# Shaping a minibinder against a Bacillota DUF1285 protein

The binder covers a mixed surface on its target, a DUF1285 domain-containing protein from Bacillota. Nonpolar side chains from a helix, nearby strands and the amino terminus form a broad patch, bordered by charged loops.

Target sequence: MYITEIKIGRDGKWYANGNEMFRLPIVNLFARHLERDENGGYYIHLREETFPVVVEDAPFYAIGIDESQEDLTLVFHDRQEMKITEPMKIHFVGDVPYITFRWEGDTRLSRGVYWRMSEYFEQRGDDIYIVPPKKN

Starting minibinder, 81 residues: MEEEEELTEEDEEFVEEAAEEIEEEAEEEGVDVSDDFEDQLKKLLGNPLIRSLLRILLILFAYGSAEEVIEEVQKLYEGLQ

Modelled complex:
């Protein structure tokens, strides 16, 4: 058996040889081992083993938000979570918003998440920041 | 003597999560899985000669069935014994 391509599509989904990797807990395991090389190429690193990953848009895709805790937490397609604990710049490519999880601008915000986050937006010069609520 | 390498805490968490997902899916498919399946995965990850096969098996599981993965893990594990 032979896997020749792993791809993260524009939809944030993972594919192996064109087959959707629909078991998200396994996608989560691979996503947590994702690395980026000096040339901007992506790969999965497991001990001494590496295998390349093609990324069509962004390696991460935020699709949910959890405000039930005191923190502002984003939930990714790959089930990773990101707590926003300090102001975070939104990077726009056209009208598409991105934020930074591991590498600058590496996380695309879904439209729903973007709308929900708008109450936390703060204009700072020409930029928009997500500013989490402060704790007393 | 084995060519087995010591697992890091990260490696152990990886295997435990993978085993849980495979075992859960096996239950839904009505497929039996050995009580030591997690240990089988740990053995495979700790063996530099075959750990790339474990990666391939997990990718196959991500879009396939638990039965094929469980059978292949068992075969690889038995080959190490």
């Amino acid at each position: 058996m032979y896997i020749t391509e792993i791809k993260i599509g524009r939809d944030g989904k993972w594919y192996a040889n064109g087959n959707e990797m629909f078991r998200l807990p396994i996608v989560n395991l691979f996503a947590r081992h994702l690395e980026r090389d000096e040339n901007g190429g992506y790969y999965i690193h497991l001990r001494e083993e590496t295998f390349p990953v093609v990324v069509e848009d962004a390696p991460f895709y935020a699709i949910g938000i959890d405000e039930s805790q005191e923190d502002l937490t984003l939930v990714f397609h790959d089930r990773q979570e990101m707590k926003i604990t300090e102001p975070m710049k939104i990077h726009f490519v056209g009208d598409v918003p991105y934020i930074t999880f591991r590498w600058e601008g590496d996380t695309r915000l879904s439209r729903g998440v973007y709308w929900r986050m708008s109450e936390y937006f703060e204009q700072r010069g020409d930029d928009i920041y997500i500013v989490p609520p402060k704790k007393n | 003597m084995e060519e087995e390498e010591e697992l890091t805490e990260e490696d152990e968490e990886f295997v435990e999560e993978a085993a849980e997902e495979i075992e859960e899916e096996a239950e839904e498919e009505g497929v039996d899985v050995s009580d030591d399946f997690e240990d089988q995965l740990k053995k495979l990850l700790g063996n530099p000669l075959i750990r790339s096969l474990l990666r391939i098996l997990l990718i196959l599981f991500a879009y396939g069935s638990a039965e094929e993965v469980i059978e292949e893990v068992q075969k690889l594990y038995e080959g190490l014994q």

The binder's first helix runs past target Ile26, Leu29 and His33, and its third faces target Ile3, Phe30 and Phe51. Target Arg23 and Arg47 each meet acidic binder residues. All structures and binding effects here are model predictions, and experiments might show otherwise.

Each design is compared with the working design, the best so far. Headings and mutations refer to binder positions.

## 1. Positions 25 and 63

Together, p.Glu25Trp and p.Tyr63Lys leave predicted binding about unchanged. Tryptophan still touches target Arg23 but cannot form glutamate's salt bridge, while lysine trades target Ala16, Asn19 and Phe22 for Met1. The binder shifts and its Glu28 pairs with target Arg23, perhaps compensating. Neither mutation is kept.

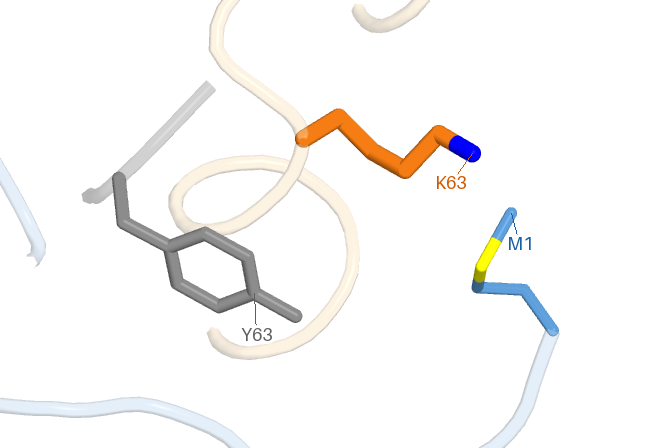
p.Tyr63Lys near target Met1, with the old binder laid onto the new pose; close-ups show old side chains gray, new ones orange and target residues blue. Here and below, any dashes link polar atoms that lie close in one sampled model; the text goes by what most predictions agree on, which may be fewer bonds.

## 2. Positions 7 and 63

The design with p.Leu7Ala and p.Tyr63Val ranks lower and is dropped. It has no reliable placement on the target. Leucine only grazed target Arg47, so losing the more engaged tyrosine ring is a plausible cause, though the mutations are not separated.

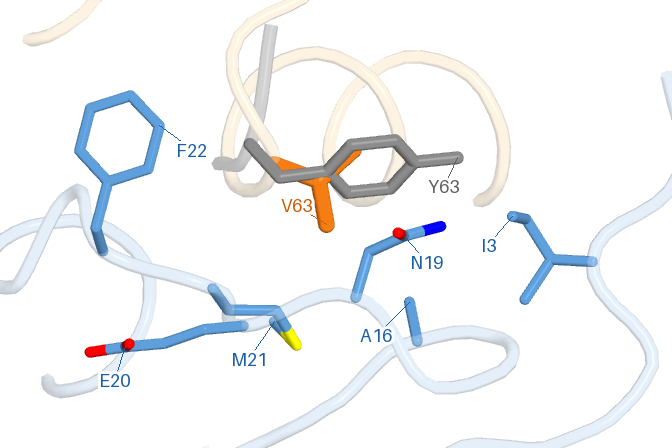
p.Tyr63Val with target Ile3, Ala16, Asn19 and Phe22.

## 3. Position 60

With p.Leu60Lys, the binder is a far better predicted binder and becomes the working design. Leucine simply rested against target Met1. Lysine hydrogen-bonds to that residue's backbone and reaches target Ile3, suggesting that a long chain with a polar tip suits this edge. Binder Glu10 also gains a hydrogen bond to target His33.

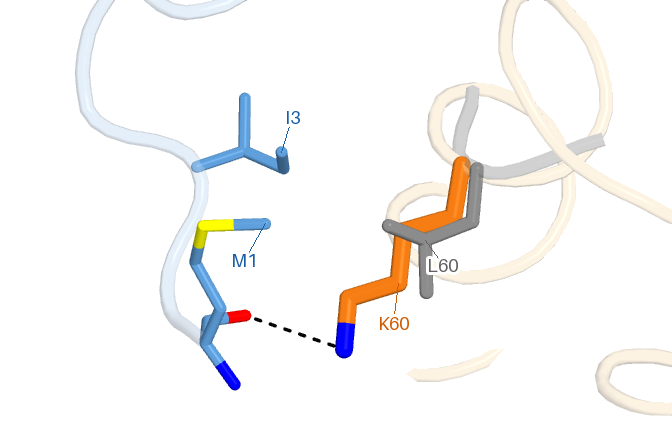
p.Leu60Lys beside target Met1 and Ile3.

## 4. Position 10

The predicted effect of p.Glu10Asn is strongly negative. Glutamate hydrogen-bonded to target His33, whereas the mutant cannot be docked with confidence. Asparagine, shorter and uncharged, may be unable to maintain that link.

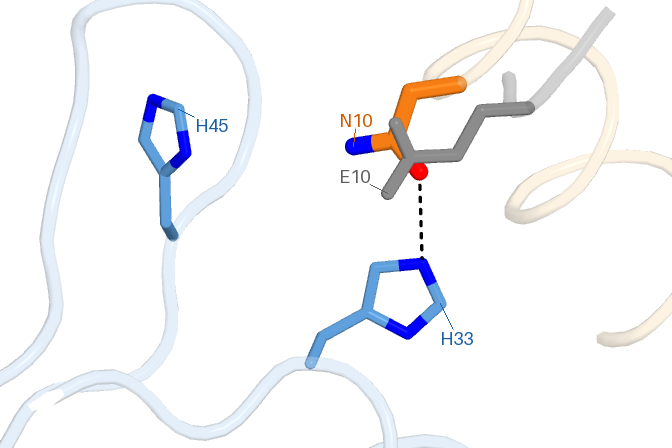
p.Glu10Asn near target His33 and His45.

## 5. Position 10

Another mutation here, p.Glu10Gly, ranks far lower. Glycine makes no lasting target contact, so the bond to target His33 disappears, and its flexibility may also loosen the first helix. Both replacements argue for glutamate, which stays.

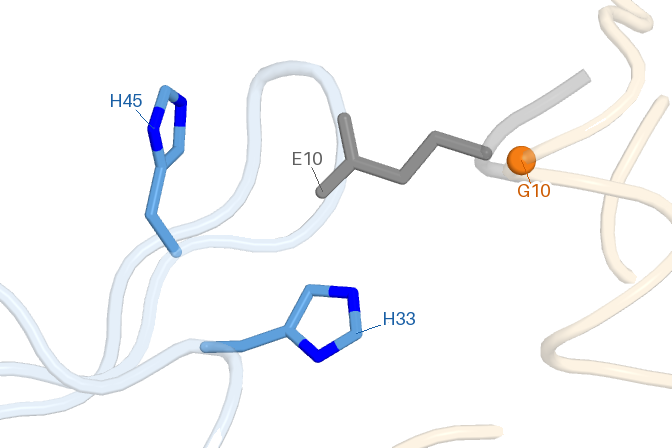
p.Glu10Gly near target His33 and His45.

## 6. Position 5

Predicted binding is much weaker with p.Glu5Val. This loop glutamate formed a salt bridge with target Arg47 while sitting near the like-charged target Glu48. Valine engages neither, so the attraction apparently outweighed the repulsion, and glutamate is retained.

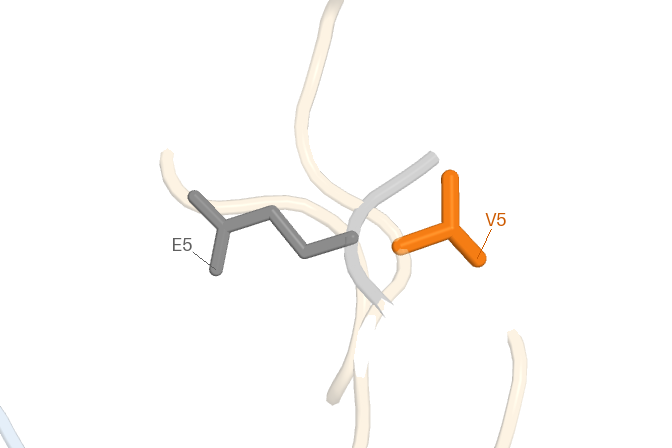
p.Glu5Val, with the old binder laid onto the new pose and no target residue close enough to draw.

## 7. Position 48

Introducing p.Pro48Arg leaves the ranking essentially level. Like proline, arginine merely brushes target Glu48 and Glu49 from its loop. An opposite charge nearby seems to offer little without a formed salt bridge, and the mutation is not adopted.

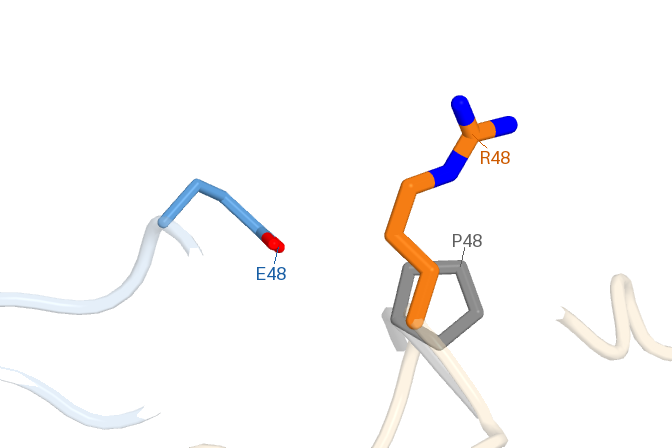
p.Pro48Arg near target Glu48.

## 8. Positions 11 and 14

Combining p.Asp11Asn and p.Phe14Ile gives a far poorer predicted binder. Asparagine still touches target Arg47 but loses the salt bridge, as does binder Glu5. Isoleucine keeps target His33 and Leu46 but no longer reaches Leu29. Either lost charge or reduced packing could be responsible, and both mutations are discarded.

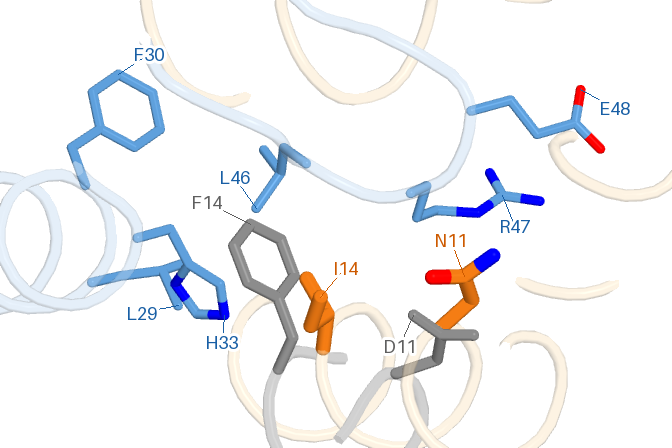
p.Asp11Asn and p.Phe14Ile with target Leu29, His33, Leu46 and Arg47.

## 9. Positions 61 and 63

The pair p.Phe61His and p.Tyr63Trp ranks far lower, and no dependable pose emerges. Phenylalanine lay against target Arg23 and Ile26, and tyrosine against target Ile3, Ala16 and Asn19. Histidine may be too polar or tryptophan too bulky; neither is kept.

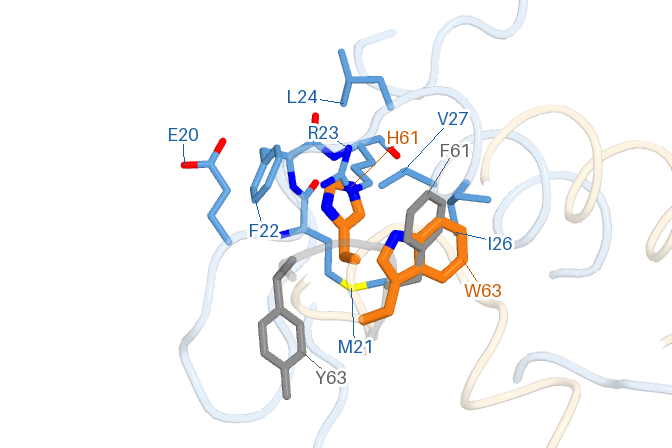
p.Phe61His and p.Tyr63Trp, laid onto the earlier design's pose, with target Met21, Phe22, Arg23 and Ile26.

## 10. Position 62

For p.Ala62Gly, the predicted effect is strongly negative. Backbone hydrogen bonds to target Phe22 and Arg23 survive, but packing against target Met21 and Ile26 vanishes with the methyl group. That small group probably fills a snug space and steadies the helix, so alanine stays.

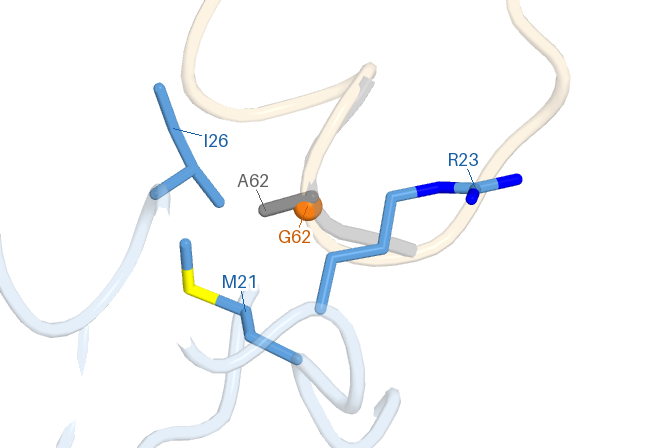
p.Ala62Gly with target Met21, Arg23 and Ile26.

## 11. Position 61

On its own, p.Phe61Lys makes predicted binding much weaker and leaves the binder's placement uncertain. Lysine removes the ring from target Arg23 and Ile26 and brings positive charge toward the arginine. Together with design 9, this suggests a preference for a nonpolar ring.

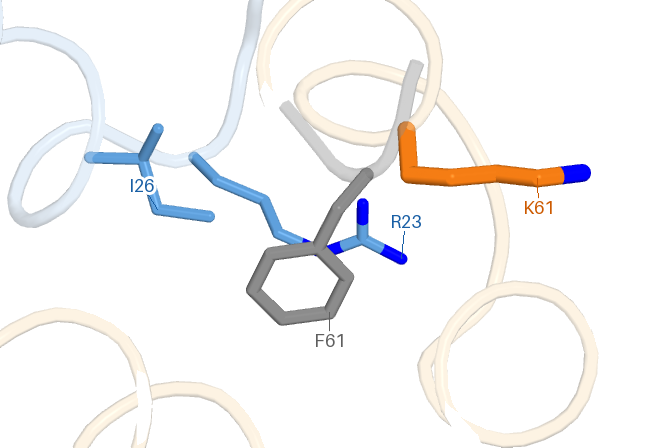
p.Phe61Lys beside target Arg23 and Ile26.

## 12. Positions 14, 25, 63 and 64

A design carrying p.Phe14Thr, p.Glu25Gln, p.Tyr63Lys and p.Gly64Arg ranks far lower and is set aside. It has no trustworthy pose. Two interface rings are removed, along with an acid that paired with target Arg23, and arginine replaces a glycine whose backbone bonded to that same residue. No single mutation can be blamed.

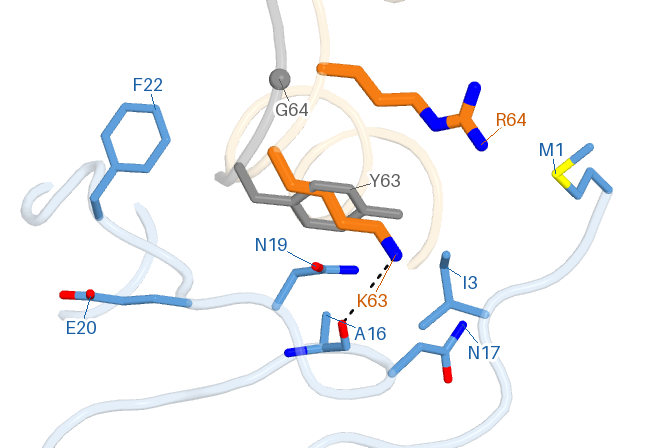
p.Tyr63Lys and p.Gly64Arg with target Met1, Ile3, Ala16, Asn19 and Phe22.

## 13. Position 63

Removing a hydroxyl through p.Tyr63Phe yields a far poorer predicted binder. The ring keeps target Ile3, Ala16 and Asn19 and adds Met21. Binder Arg51 leaves target Leu46, but that also happened harmlessly in design 7. The contacts do not explain the drop, and tyrosine stays for this comparison.

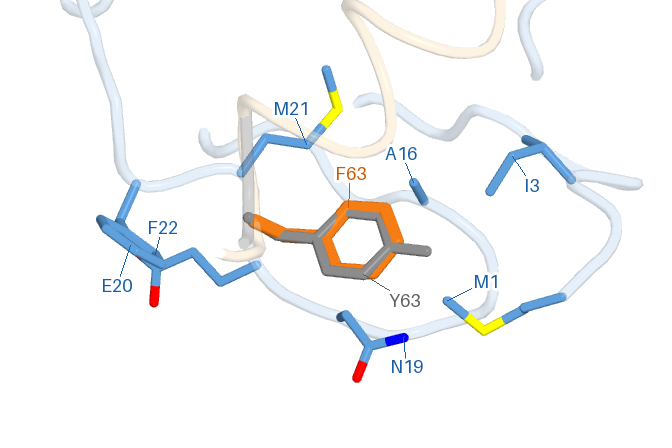
p.Tyr63Phe among target Ile3, Ala16, Asn19 and Met21.

## 14. Positions 52 and 63

When p.Ser52Arg accompanies p.Tyr63Phe, the predicted effect is positive, and both enter the working design. Serine hardly reached target Glu49. Arginine lies along target Glu49 and Phe51 and hydrogen-bonds to the Thr50 backbone, while the phenylalanine contacts match design 13. Only arginine distinguishes these two designs, so it earns the credit, probably through its reach to this strand.

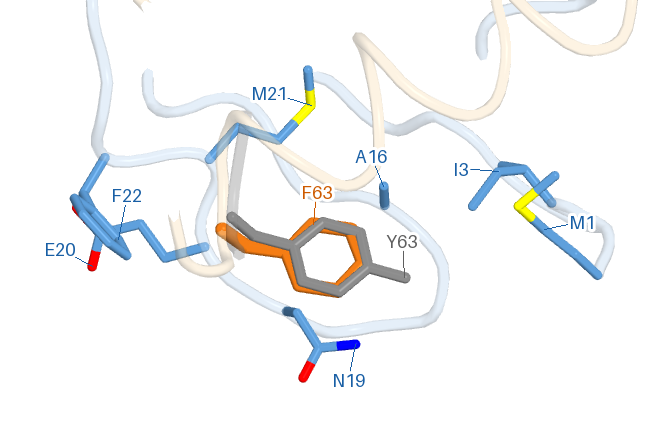
p.Tyr63Phe among target Ile3, Ala16, Asn19 and Met21.

## 15. Positions 25, 45, 55 and 59

With p.Glu25Asp, p.Leu45Tyr, p.Arg55Ile and p.Ile59Leu, predicted binding is stronger, and all four are carried forward. Aspartate preserves the salt bridge to target Arg23, and tyrosine meets target Arg47 where leucine had no consistent contact. Isoleucine gives up a salt bridge to target Glu49 but adds Phe30 to its packing on Leu46 and Phe51. At position 59, leucine exchanges target Met21 for Ile6. Better nonpolar coverage may explain the gain, though individual contributions are unresolved.

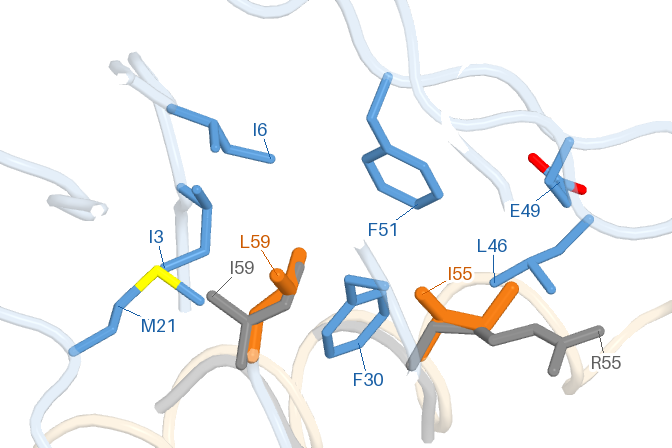
p.Arg55Ile and p.Ile59Leu with target Ile3, Ile6, Phe30, Leu46 and Phe51.

## 16. Position 62

The mutation p.Ala62Tyr ranks far lower and is not kept. Tyrosine touches target Met21, Arg23 and Ile26, but the backbone bond to target Phe22 is lost and binder Phe63 leaves target Ile3. With glycine apparently too small and tyrosine too large, alanine seems well matched to this space.

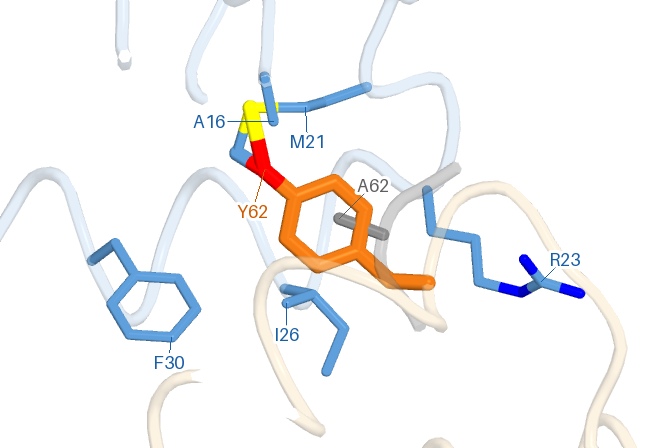
p.Ala62Tyr with target Met21, Arg23 and Ile26.

## 17. Positions 5, 21, 55 and 60

Jointly, p.Glu5Ile, p.Glu21Ile, p.Ile55Tyr and p.Lys60Tyr make predicted binding much weaker. Position 5 loses its salt bridge to target Arg47, echoing design 6, while position 21 keeps target Pro25 and Ile26. Binder Tyr55 gains target Ile6 but leaves Leu46 and Glu49, and binder Tyr60 abandons target Met1. Binder Arg52 also loses its bond to target Thr50. Several losses may contribute, and the set is dropped.

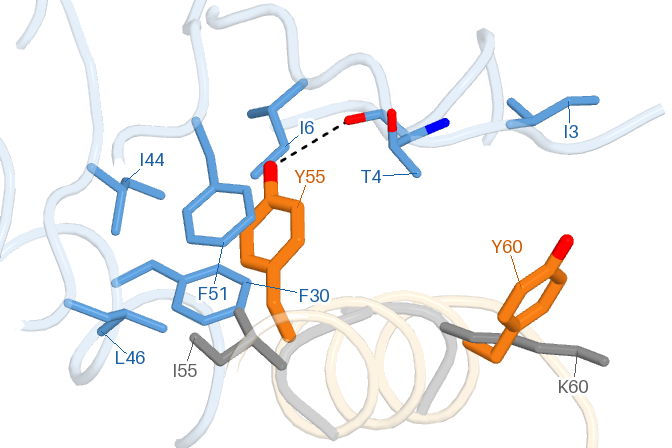
p.Ile55Tyr and p.Lys60Tyr with target Ile3, Ile6, Phe30, Leu46 and Phe51.

## 18. Positions 3 and 56

The predicted effect of p.Glu3Tyr with p.Ile56Thr is roughly neutral. Position 3 has no persistent target contact in either form. Threonine only skims target Phe51, against which isoleucine packed, suggesting that this contact is peripheral. The working design stands.

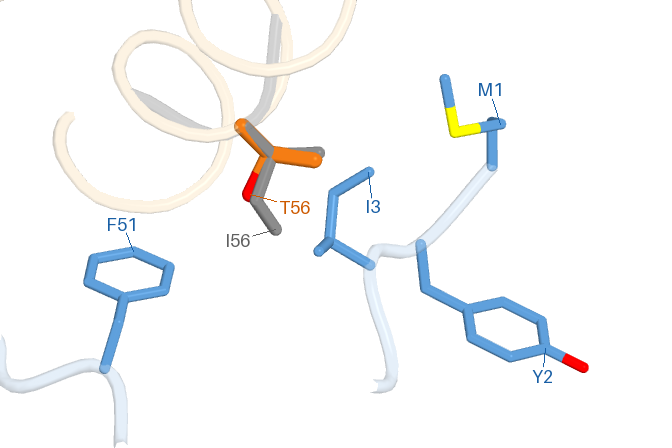
p.Ile56Thr near target Met1, Ile3 and Phe51.

## 19. Position 65

After p.Ser65Pro, the design ranks about the same. Both residues make only glancing contact with target Arg23, and the loop appears to tolerate proline's rigidity. Serine is retained.

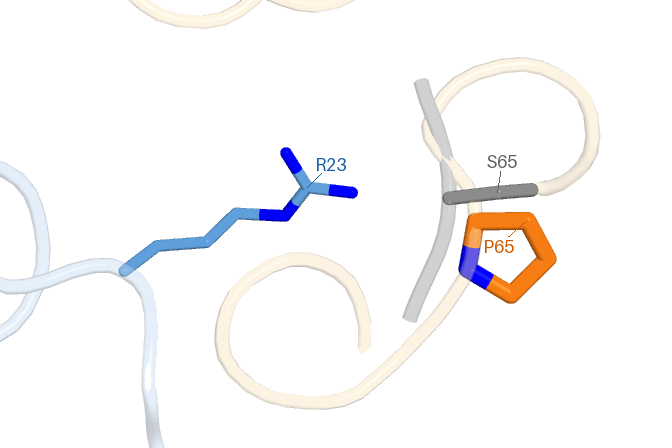
p.Ser65Pro near target Arg23.

## What the target asks of a binder

Design 15 is the best overall, a far better predicted binder than the start, with a confidently modelled interface. It carries p.Glu25Asp, p.Leu45Tyr, p.Ser52Arg, p.Arg55Ile, p.Ile59Leu, p.Leu60Lys and p.Tyr63Phe.

Final sequence: MEEEEELTEEDEEFVEEAAEEIEEDAEEEGVDVSDDFEDQLKKLYGNPLIRRLLIILLLKFAFGSAEEVIEEVQKLYEGLQ

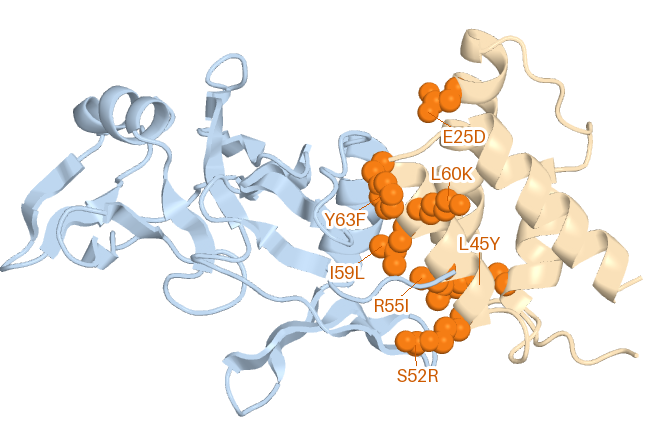
The final complex, with the target pale blue, the binder pale orange and side chains that differ from the start as orange spheres.

The predictions favor nonpolar coverage of target Phe30, Leu46 and Phe51, supplied by binder Phe14, Ile55, Leu58 and Leu59, although their separate contributions are untested. Near target Arg23 and Ile26, they favor binder Phe61 and a compact Ala62. Binder position 63 carries a ring, but phenylalanine there is supported only alongside Arg52.

Around this center, the predictions favor long basic side chains at binder positions 52 and 60, reaching the target's Thr50 strand and amino terminus. Binder Glu10 meets target His33, and acids at binder positions 5, 11 and 25 pair with target Arg47 and Arg23. Binder positions 3, 48, 56 and 65 appear more forgiving. The changes to avoid, on these predictions, are removing the acids at binder positions 5 and 10, placing positive charge at 61, and shrinking or greatly enlarging 62.